# Substitutions in an antibody Fv against flagellar protein FliS

The target is flagellar protein FliS from Planctomycetota: MNPHLKYKAVQSYSWTRIDMLILIYDQAVATLNEGARLIEQSKLSELPPVNLKALRILLAIADGLDLEKGDLPAQILRLVVYALDQIKTQSAESWKSAASVMNTLREGFVEIQDEARQDEYEGRIPALDAVG

The starting Fv, with its heavy and light chains each numbered sequentially: VH: DVQLQESGPSLVKPSQTLSLTCSVTGDVSLAKVLSWIRKFPGNRLEYMGYVNDEGDTYYNPSLKSRISITRDTSKNQYYLDLNSVTTEDTATYYCANGKLYYWGQGTLVTVSA VL: DIVLTQSPATLSVTPGNSVSLSCRASQSVHFLLHWYQQKSHESPRLLIKYIAELYSGIPSRFSGSGSGTDFTLSINSVETEDFGMYFCQQNWERPRTFGGGTKLEIK

Here is the predicted structure of the unmutated complex.
Amino acid sequence: MNPHLKYKAVQSYSWTRIDMLILIYDQAVATLNEGARLIEQSKLSELPPVNLKALRILLAIADGLDLEKGDLPAQILRLVVYALDQIKTQSAESWKSAASVMNTLREGFVEIQDEARQDEYEGRIPALDAVG
Amino acid sequence: DVQLQESGPSLVKPSQTLSLTCSVTGDVSLAKVLSWIRKFPGNRLEYMGYVNDEGDTYYNPSLKSRISITRDTSKNQYYLDLNSVTTEDTATYYCANGKLYYWGQGTLVTVSA
Amino acid sequence: DIVLTQSPATLSVTPGNSVSLSCRASQSVHFLLHWYQQKSHESPRLLIKYIAELYSGIPSRFSGSGSGTDFTLSINSVETEDFGMYFCQQNWERPRTFGGGTKLEIK
């Protein structure tokens, strides 16, 4: 296992706290799935505010990337751009695909957080106050 | 709030090395990545490259054999060296953060015999 | 390199009127298109990021639109402080590139 690659994943963002990354990705996935649900239910009049919210969240995720930190943030950016393209449609499949991509990224950060907590519990790193 | 300021000579002779310093004050965390950009006479802007907070660099391929961007973390200073300059390197040189949100005021460098 | 072509090169306007400035990319830059203002003897100032998102402190008379390869900066009711140079900039492919600029001047 390459600890440098794990460290680089978190370093792709200017944010210093992984719990904040997970929170914004949670919001992205939830909003994208809500949009897909509205389309499936033919509630298209309710879609515009959800579309705007999804757009704002995805742009905030893109703006948080430090592209100068190597290839990984550039790869993340390309996936965010993919999601942005999908929400231009009124296709539930497209919105679900965007949600799936964002959830894959989210799960990667959750795994990093879980490994850091396990290392702290087992004494491999100093105990930290996990506020937040 | 972060402040960036370029300094260095305003006149450099052809074939010499142009050397500039960018000093960062205020909230230095807003300039973890430091970029150099130049504006030629006639208002053309060129992105030159960056150095990040791990010391990794990127250089525009148009400049790669001549450019070096370095940093001194203890001084919050960043340096641009451009070798073998010609009159075509006459420009106003700017430093900016990685996102290009915060810019220095710029310094005009003239390359002339 | 991605070439950004701005038109017109110069735009003369009477204060109070509205204008639109064009930026065309040689290939898609997706959402990574930004707009800068540079007044005489000043550094560039970010106006709009990601096509349409106003940067903090920028007046709402500025707006952006477009997609892919065609982008527009609009200024509703130009004020005397708005005269100067306007540049588009892309961050999709390295190197980052700027457009050639549009000079906005008093008519």

All structures and outcomes here are computed, and none has been confirmed by experiment.

## Design 1: heavy V33L

Problem: Summarise the predicted binding consequence of heavy V33L.

Solution: Predicted binding is greatly reduced. Heavy V33, in CDR-H1, rests against target E68, whereas the leucine variant cannot be placed reliably on the target. The site may lack room for a longer side chain. The starting design remains the running best.

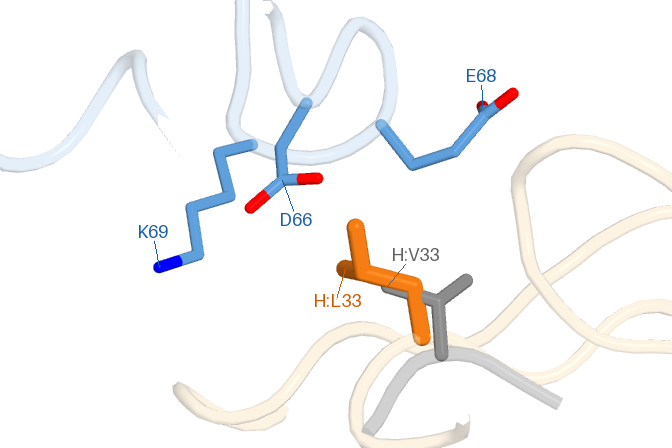
Heavy V33L, with the old side chain in gray, the new one in orange, and target D66, E68 and K69 in blue. Throughout, dashed lines are the polar contacts of just the one model drawn; the text goes by what most predictions agree on, which may be fewer bonds.

## Design 2: heavy K99F

Problem: Identify the impact of heavy K99F on modelled binding strength.

Solution: Modelled strength decreases sharply. Heavy K99, in CDR-H3, lies against target D63 and hydrogen-bonds to the backbone of target D63 and L65. Phenylalanine's side chain cannot donate such bonds, which may explain why no dependable binding arrangement emerges. Lysine stays.

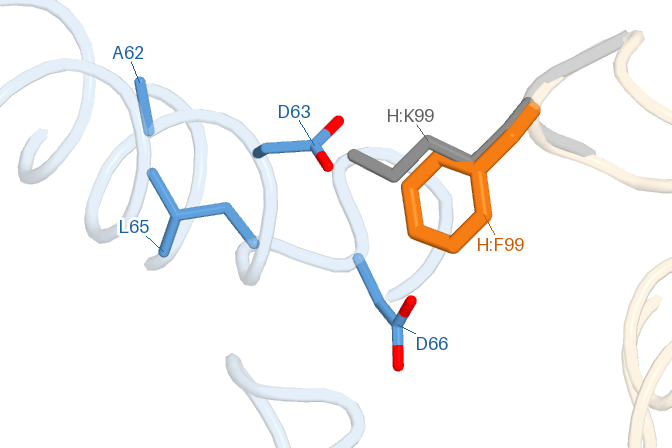
Heavy K99F, laid onto the earlier design's pose, with target A62, D63, L65 and D66.

## Design 3: heavy Y101R

Problem: True or false: the heavy Y101R variant is predicted to bind less tightly than the running best.

Solution: False; it is predicted to bind more tightly. In CDR-H3, tyrosine's hydrogen bond to target D63 gives way to an arginine salt bridge. A positive charge probably suits this aspartate better than a neutral hydroxyl does. Heavy Y101R is carried forward.

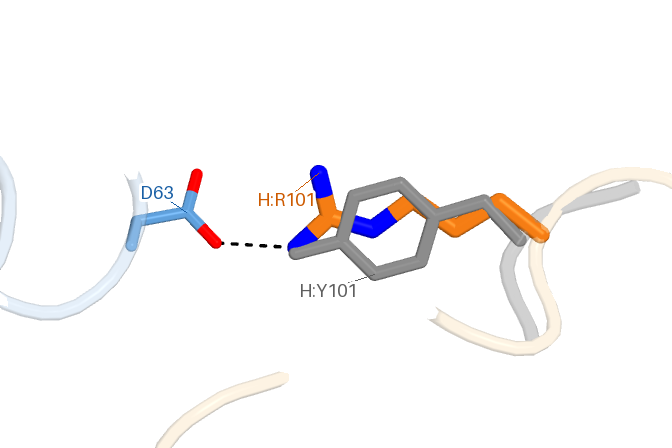
Heavy Y101R with target D63.

## Design 4: light H30I

Problem: Tell me if light H30I compromises predicted binding.

Solution: Yes, predicted binding is severely compromised. Light H30, in CDR-L1, sits against target V81. Isoleucine might seem a natural partner for valine, yet the variant's placement is uncertain. Histidine's flat shape or polarity may matter, and it is retained.

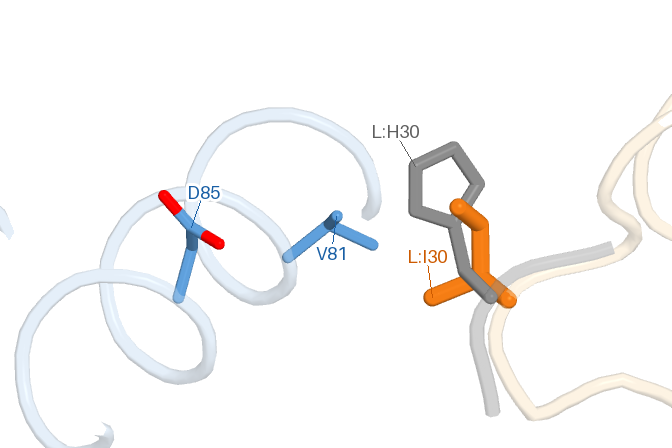
Light H30I with target V81 and D85.

## Design 5: light E53Q

Problem: Would swapping the running best for the light E53Q variant improve our hit?

Solution: No, the prediction is a lateral change. Light E53, in CDR-L2, grazes target L59, and glutamine makes fuller contact with it. Neither that contact nor the lost charge appears to count for much. Glutamate stays.

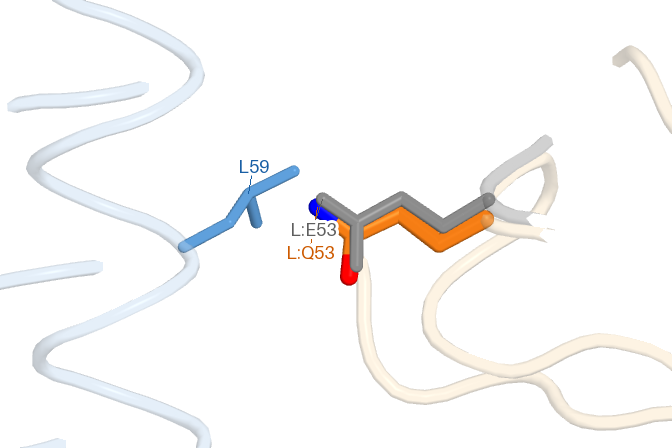
Light E53Q with target L59.

## Design 6: light N91V

Problem: Is this a worse binder after light N91V than the running best is?

Solution: Yes, it is expected to bind far worse. Light N91, in CDR-L3, only brushes target L67, but valine leaves the complex without a reliable arrangement. So faint a contact does not explain the loss. Asparagine is kept.

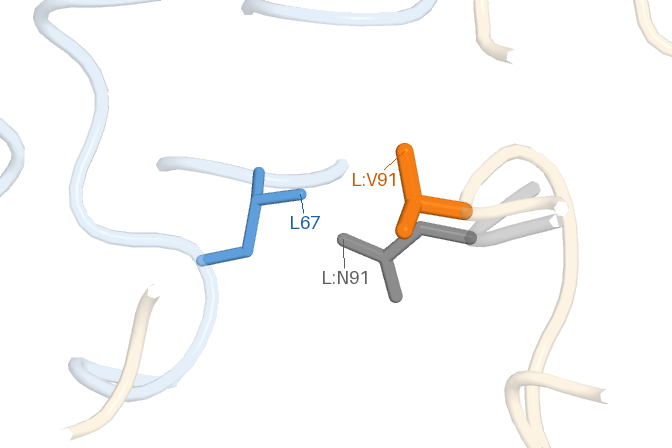
Light N91V with target L67.

## Design 7: light F31S

Problem: Summarise what light F31S means for computed binding.

Solution: Computed binding is much reduced. Light F31, in CDR-L1, nestles among target L59, A62, L77, V81 and L84, a hydrophobic patch on the helices. With serine, no convincing complex forms, probably because a small polar side chain cannot cover this surface. The substitution is dropped.

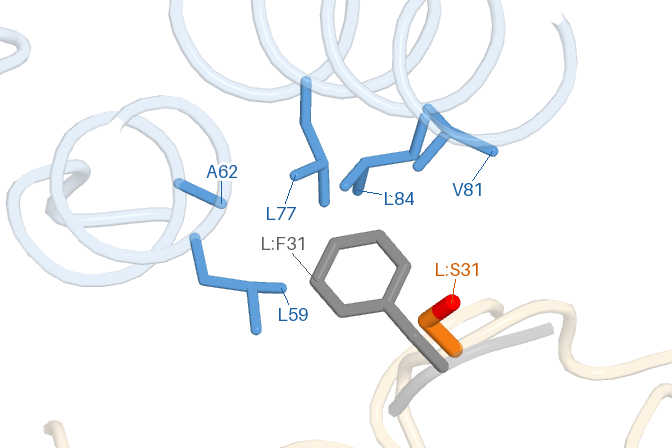
Light F31S with target L59, A62, L77, V81 and L84.

## Design 8: heavy G98Y

Problem: Identify how heavy G98Y affects predicted binding strength.

Solution: Predicted strength falls steeply. Heavy G98, in CDR-H3, makes glancing contact with target E68, and the tyrosine variant has no trustworthy position on the target. A side chain here may crowd the interface or disturb a loop shape that depends on glycine. The running best is unchanged.

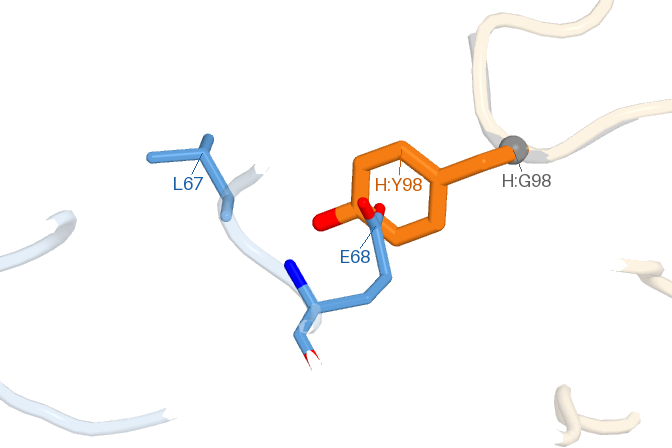
Heavy G98Y, laid onto the earlier design's pose, with target L67 and E68.

## Design 9: light A52L

Problem: True or false: the light A52L variant is expected to bind less tightly than the running best.

Solution: False; tighter binding is expected. Light A52, in CDR-L2, has no consistent target contact, while leucine reaches target L55. The longer nonpolar side chain plausibly extends the hydrophobic interface along that helix. Light A52L joins heavy Y101R in the running best.

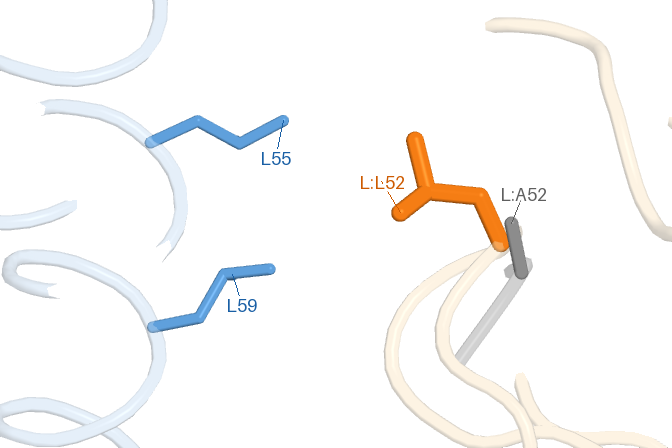
Light A52L with target L55 and L59.

## Design 10: heavy E54L

Problem: Tell me if heavy E54L compromises modelled binding.

Solution: Yes, modelled binding suffers badly. Heavy E54, in CDR-H2, just skims target Q11 here, although it forms a salt bridge with target K8 in the starting design. Leucine only grazes both. A hydrophobic residue may be a poor replacement for an acid beside this polar, positively charged region. Glutamate remains.

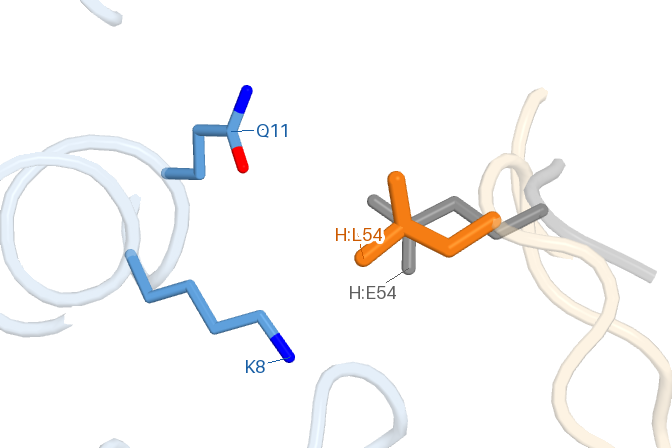
Heavy E54L with target K8 and Q11.

## Design 11: light F31Y

Problem: Would replacing the running best with the light F31Y variant improve our hit?

Solution: Yes, an improvement is predicted. In this comparison light F31 leans on target L84 and K88. Tyrosine keeps those contacts and adds target L55 and L59, while light W92 gains contact with target V81. Given the serine result, a large aromatic ring seems important. The hydroxyl may adjust how it sits, though no hydrogen bond to the target appears. Light F31Y is carried forward.

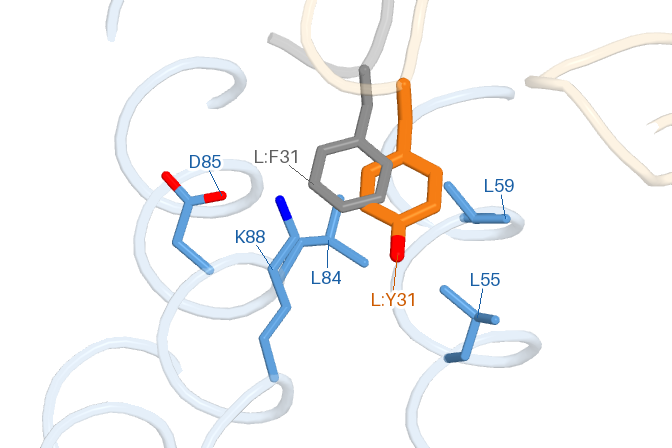
Light F31Y with target L55, L59, L84, D85 and K88.

## Design 12: heavy G55D

Problem: Does heavy G55D make this a worse binder than the running best?

Solution: No, it is predicted to bind about the same. Neither glycine nor aspartate at this CDR-H2 position keeps a contact with the target, so the added charge presumably finds no partner there. Glycine stays.

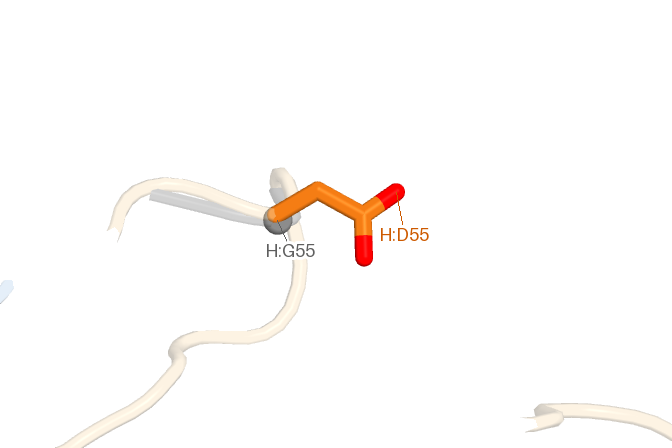
Heavy G55D, with no target residue close enough to be drawn.

## Design 13: heavy A31V

Problem: Summarise the expected binding consequence of heavy A31V.

Solution: Expected binding is essentially unaltered. This CDR-H1 position makes no lasting target contact with either side chain, so valine's extra bulk probably buries nothing useful. Alanine is retained.

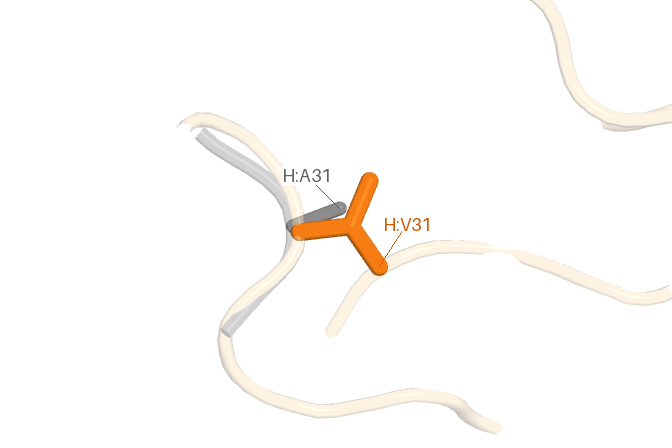
Heavy A31V, with no target residue near enough to show.

## Design 14: heavy G98V

Problem: Identify the impact of heavy G98V on computed binding strength.

Solution: Computed strength decreases greatly. Valine presses against target E68, which glycine only brushes, so fuller contact is no guarantee of a gain. Since tyrosine also fares badly, this CDR-H3 position probably needs glycine's small size or backbone freedom. Glycine is kept.

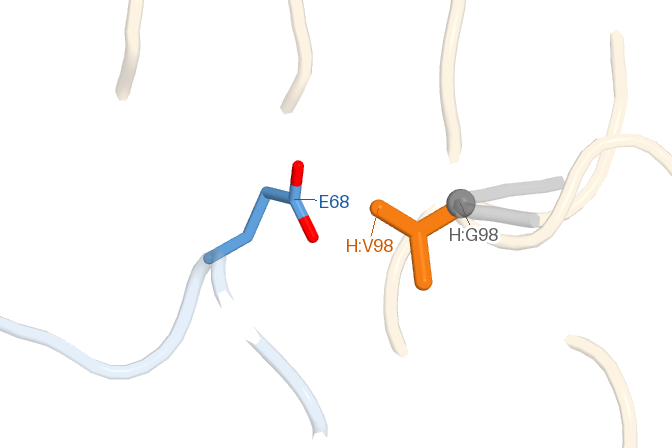
Heavy G98V with target E68.

## Design 15: heavy E54D

Problem: True or false: the heavy E54D variant is predicted to bind less tightly than the running best.

Solution: False; predicted binding is roughly equal. Glutamate lightly touches target K8, whereas aspartate forms a salt bridge with target K69 without a clear benefit. Set beside the leucine result, this suggests that acidic character matters more than length. The substitution is not adopted here.

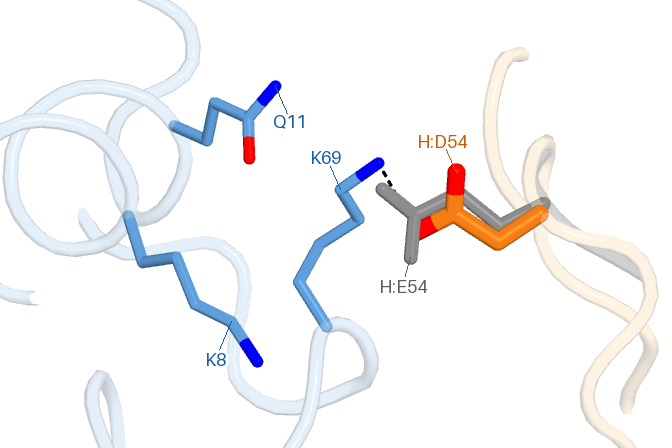
Heavy E54D with target K8, Q11 and K69.

## Design 16: heavy E54D + light R96Y

Problem: Tell me if heavy E54D + light R96Y compromises predicted binding.

Solution: It doesn't; it strengthens predicted binding. In CDR-L3, light R96 forms a salt bridge with target E68, while tyrosine both hydrogen-bonds to that residue and lies against it. Heavy position 54 goes from grazing target K8 to grazing K8 and K69, and heavy Y50 loses its hydrogen bond to the backbone of target E68.

Because heavy E54D alone changes little, light R96Y is the likelier source of the gain, perhaps by combining a snug fit with a polar bond. It is not tried alone, so cooperation remains possible. Both substitutions are kept.

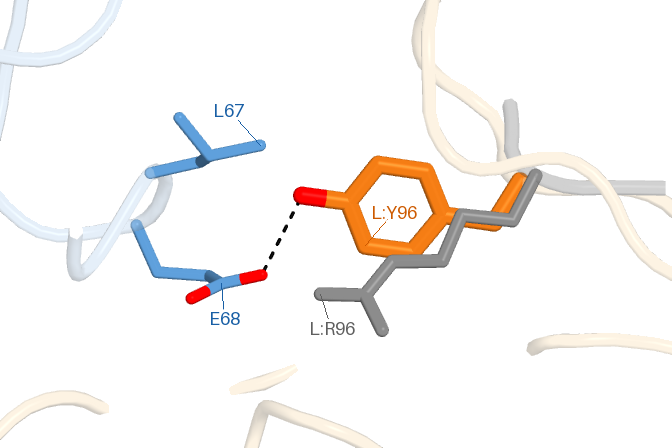
Light R96Y with target L67 and E68.

## Heavy E54D + heavy Y101R + light F31Y + light A52L + light R96Y

Design 16 is the overall best. It is predicted to bind far better than the starting design, and its interface is modelled with confidence.

Its sequence: VH: DVQLQESGPSLVKPSQTLSLTCSVTGDVSLAKVLSWIRKFPGNRLEYMGYVNDDGDTYYNPSLKSRISITRDTSKNQYYLDLNSVTTEDTATYYCANGKLRYWGQGTLVTVSA VL: DIVLTQSPATLSVTPGNSVSLSCRASQSVHYLLHWYQQKSHESPRLLIKYILELYSGIPSRFSGSGSGTDFTLSINSVETEDFGMYFCQQNWERPYTFGGGTKLEIK

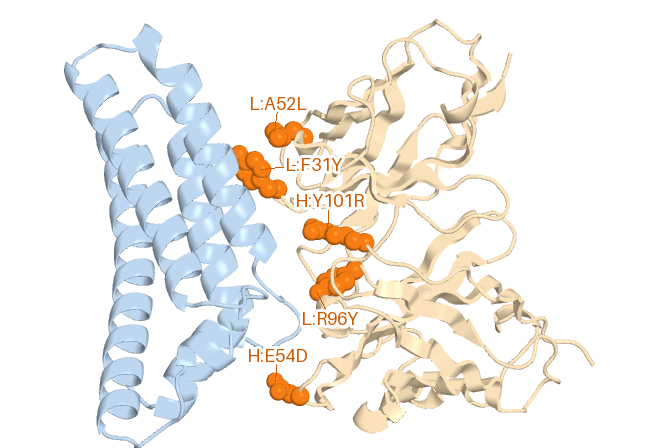
The whole final complex, with the target in pale blue, the binder in pale orange and the side chains that differ from the start as orange spheres.

## What this target wants from a binder

Around target D63, the predictions favor positive charges and hydrogen-bond donors. Heavy R101 and light K49 form salt bridges with it, light Y50 hydrogen-bonds to it, and heavy K99 holds the backbone of target D63 and L65.

Along the target's helices, they favor aromatic and sizeable nonpolar side chains. Light Y31 covers target L59, L84 and K88, light L32 and W92 meet target L77, and light H30 meets target V81. Leucine is preferred to alanine at light 52, although its contact with target L55 is not evident in the final model.

At the target's E68 and K69 loop, they favor a close fit with polar partners. Light Y96 and heavy N52 hydrogen-bond to target E68, heavy V33 and Y50 rest against it, and heavy D53 pairs with target K69. Either acid serves at heavy 54.

The predictions argue against adding bulk at heavy V33 or G98, losing the ring at light 31, and making the hydrophobic replacements tried at heavy E54, heavy K99, light H30 and light N91. Substitutions out of reach of the target, such as heavy A31V and G55D, offer little.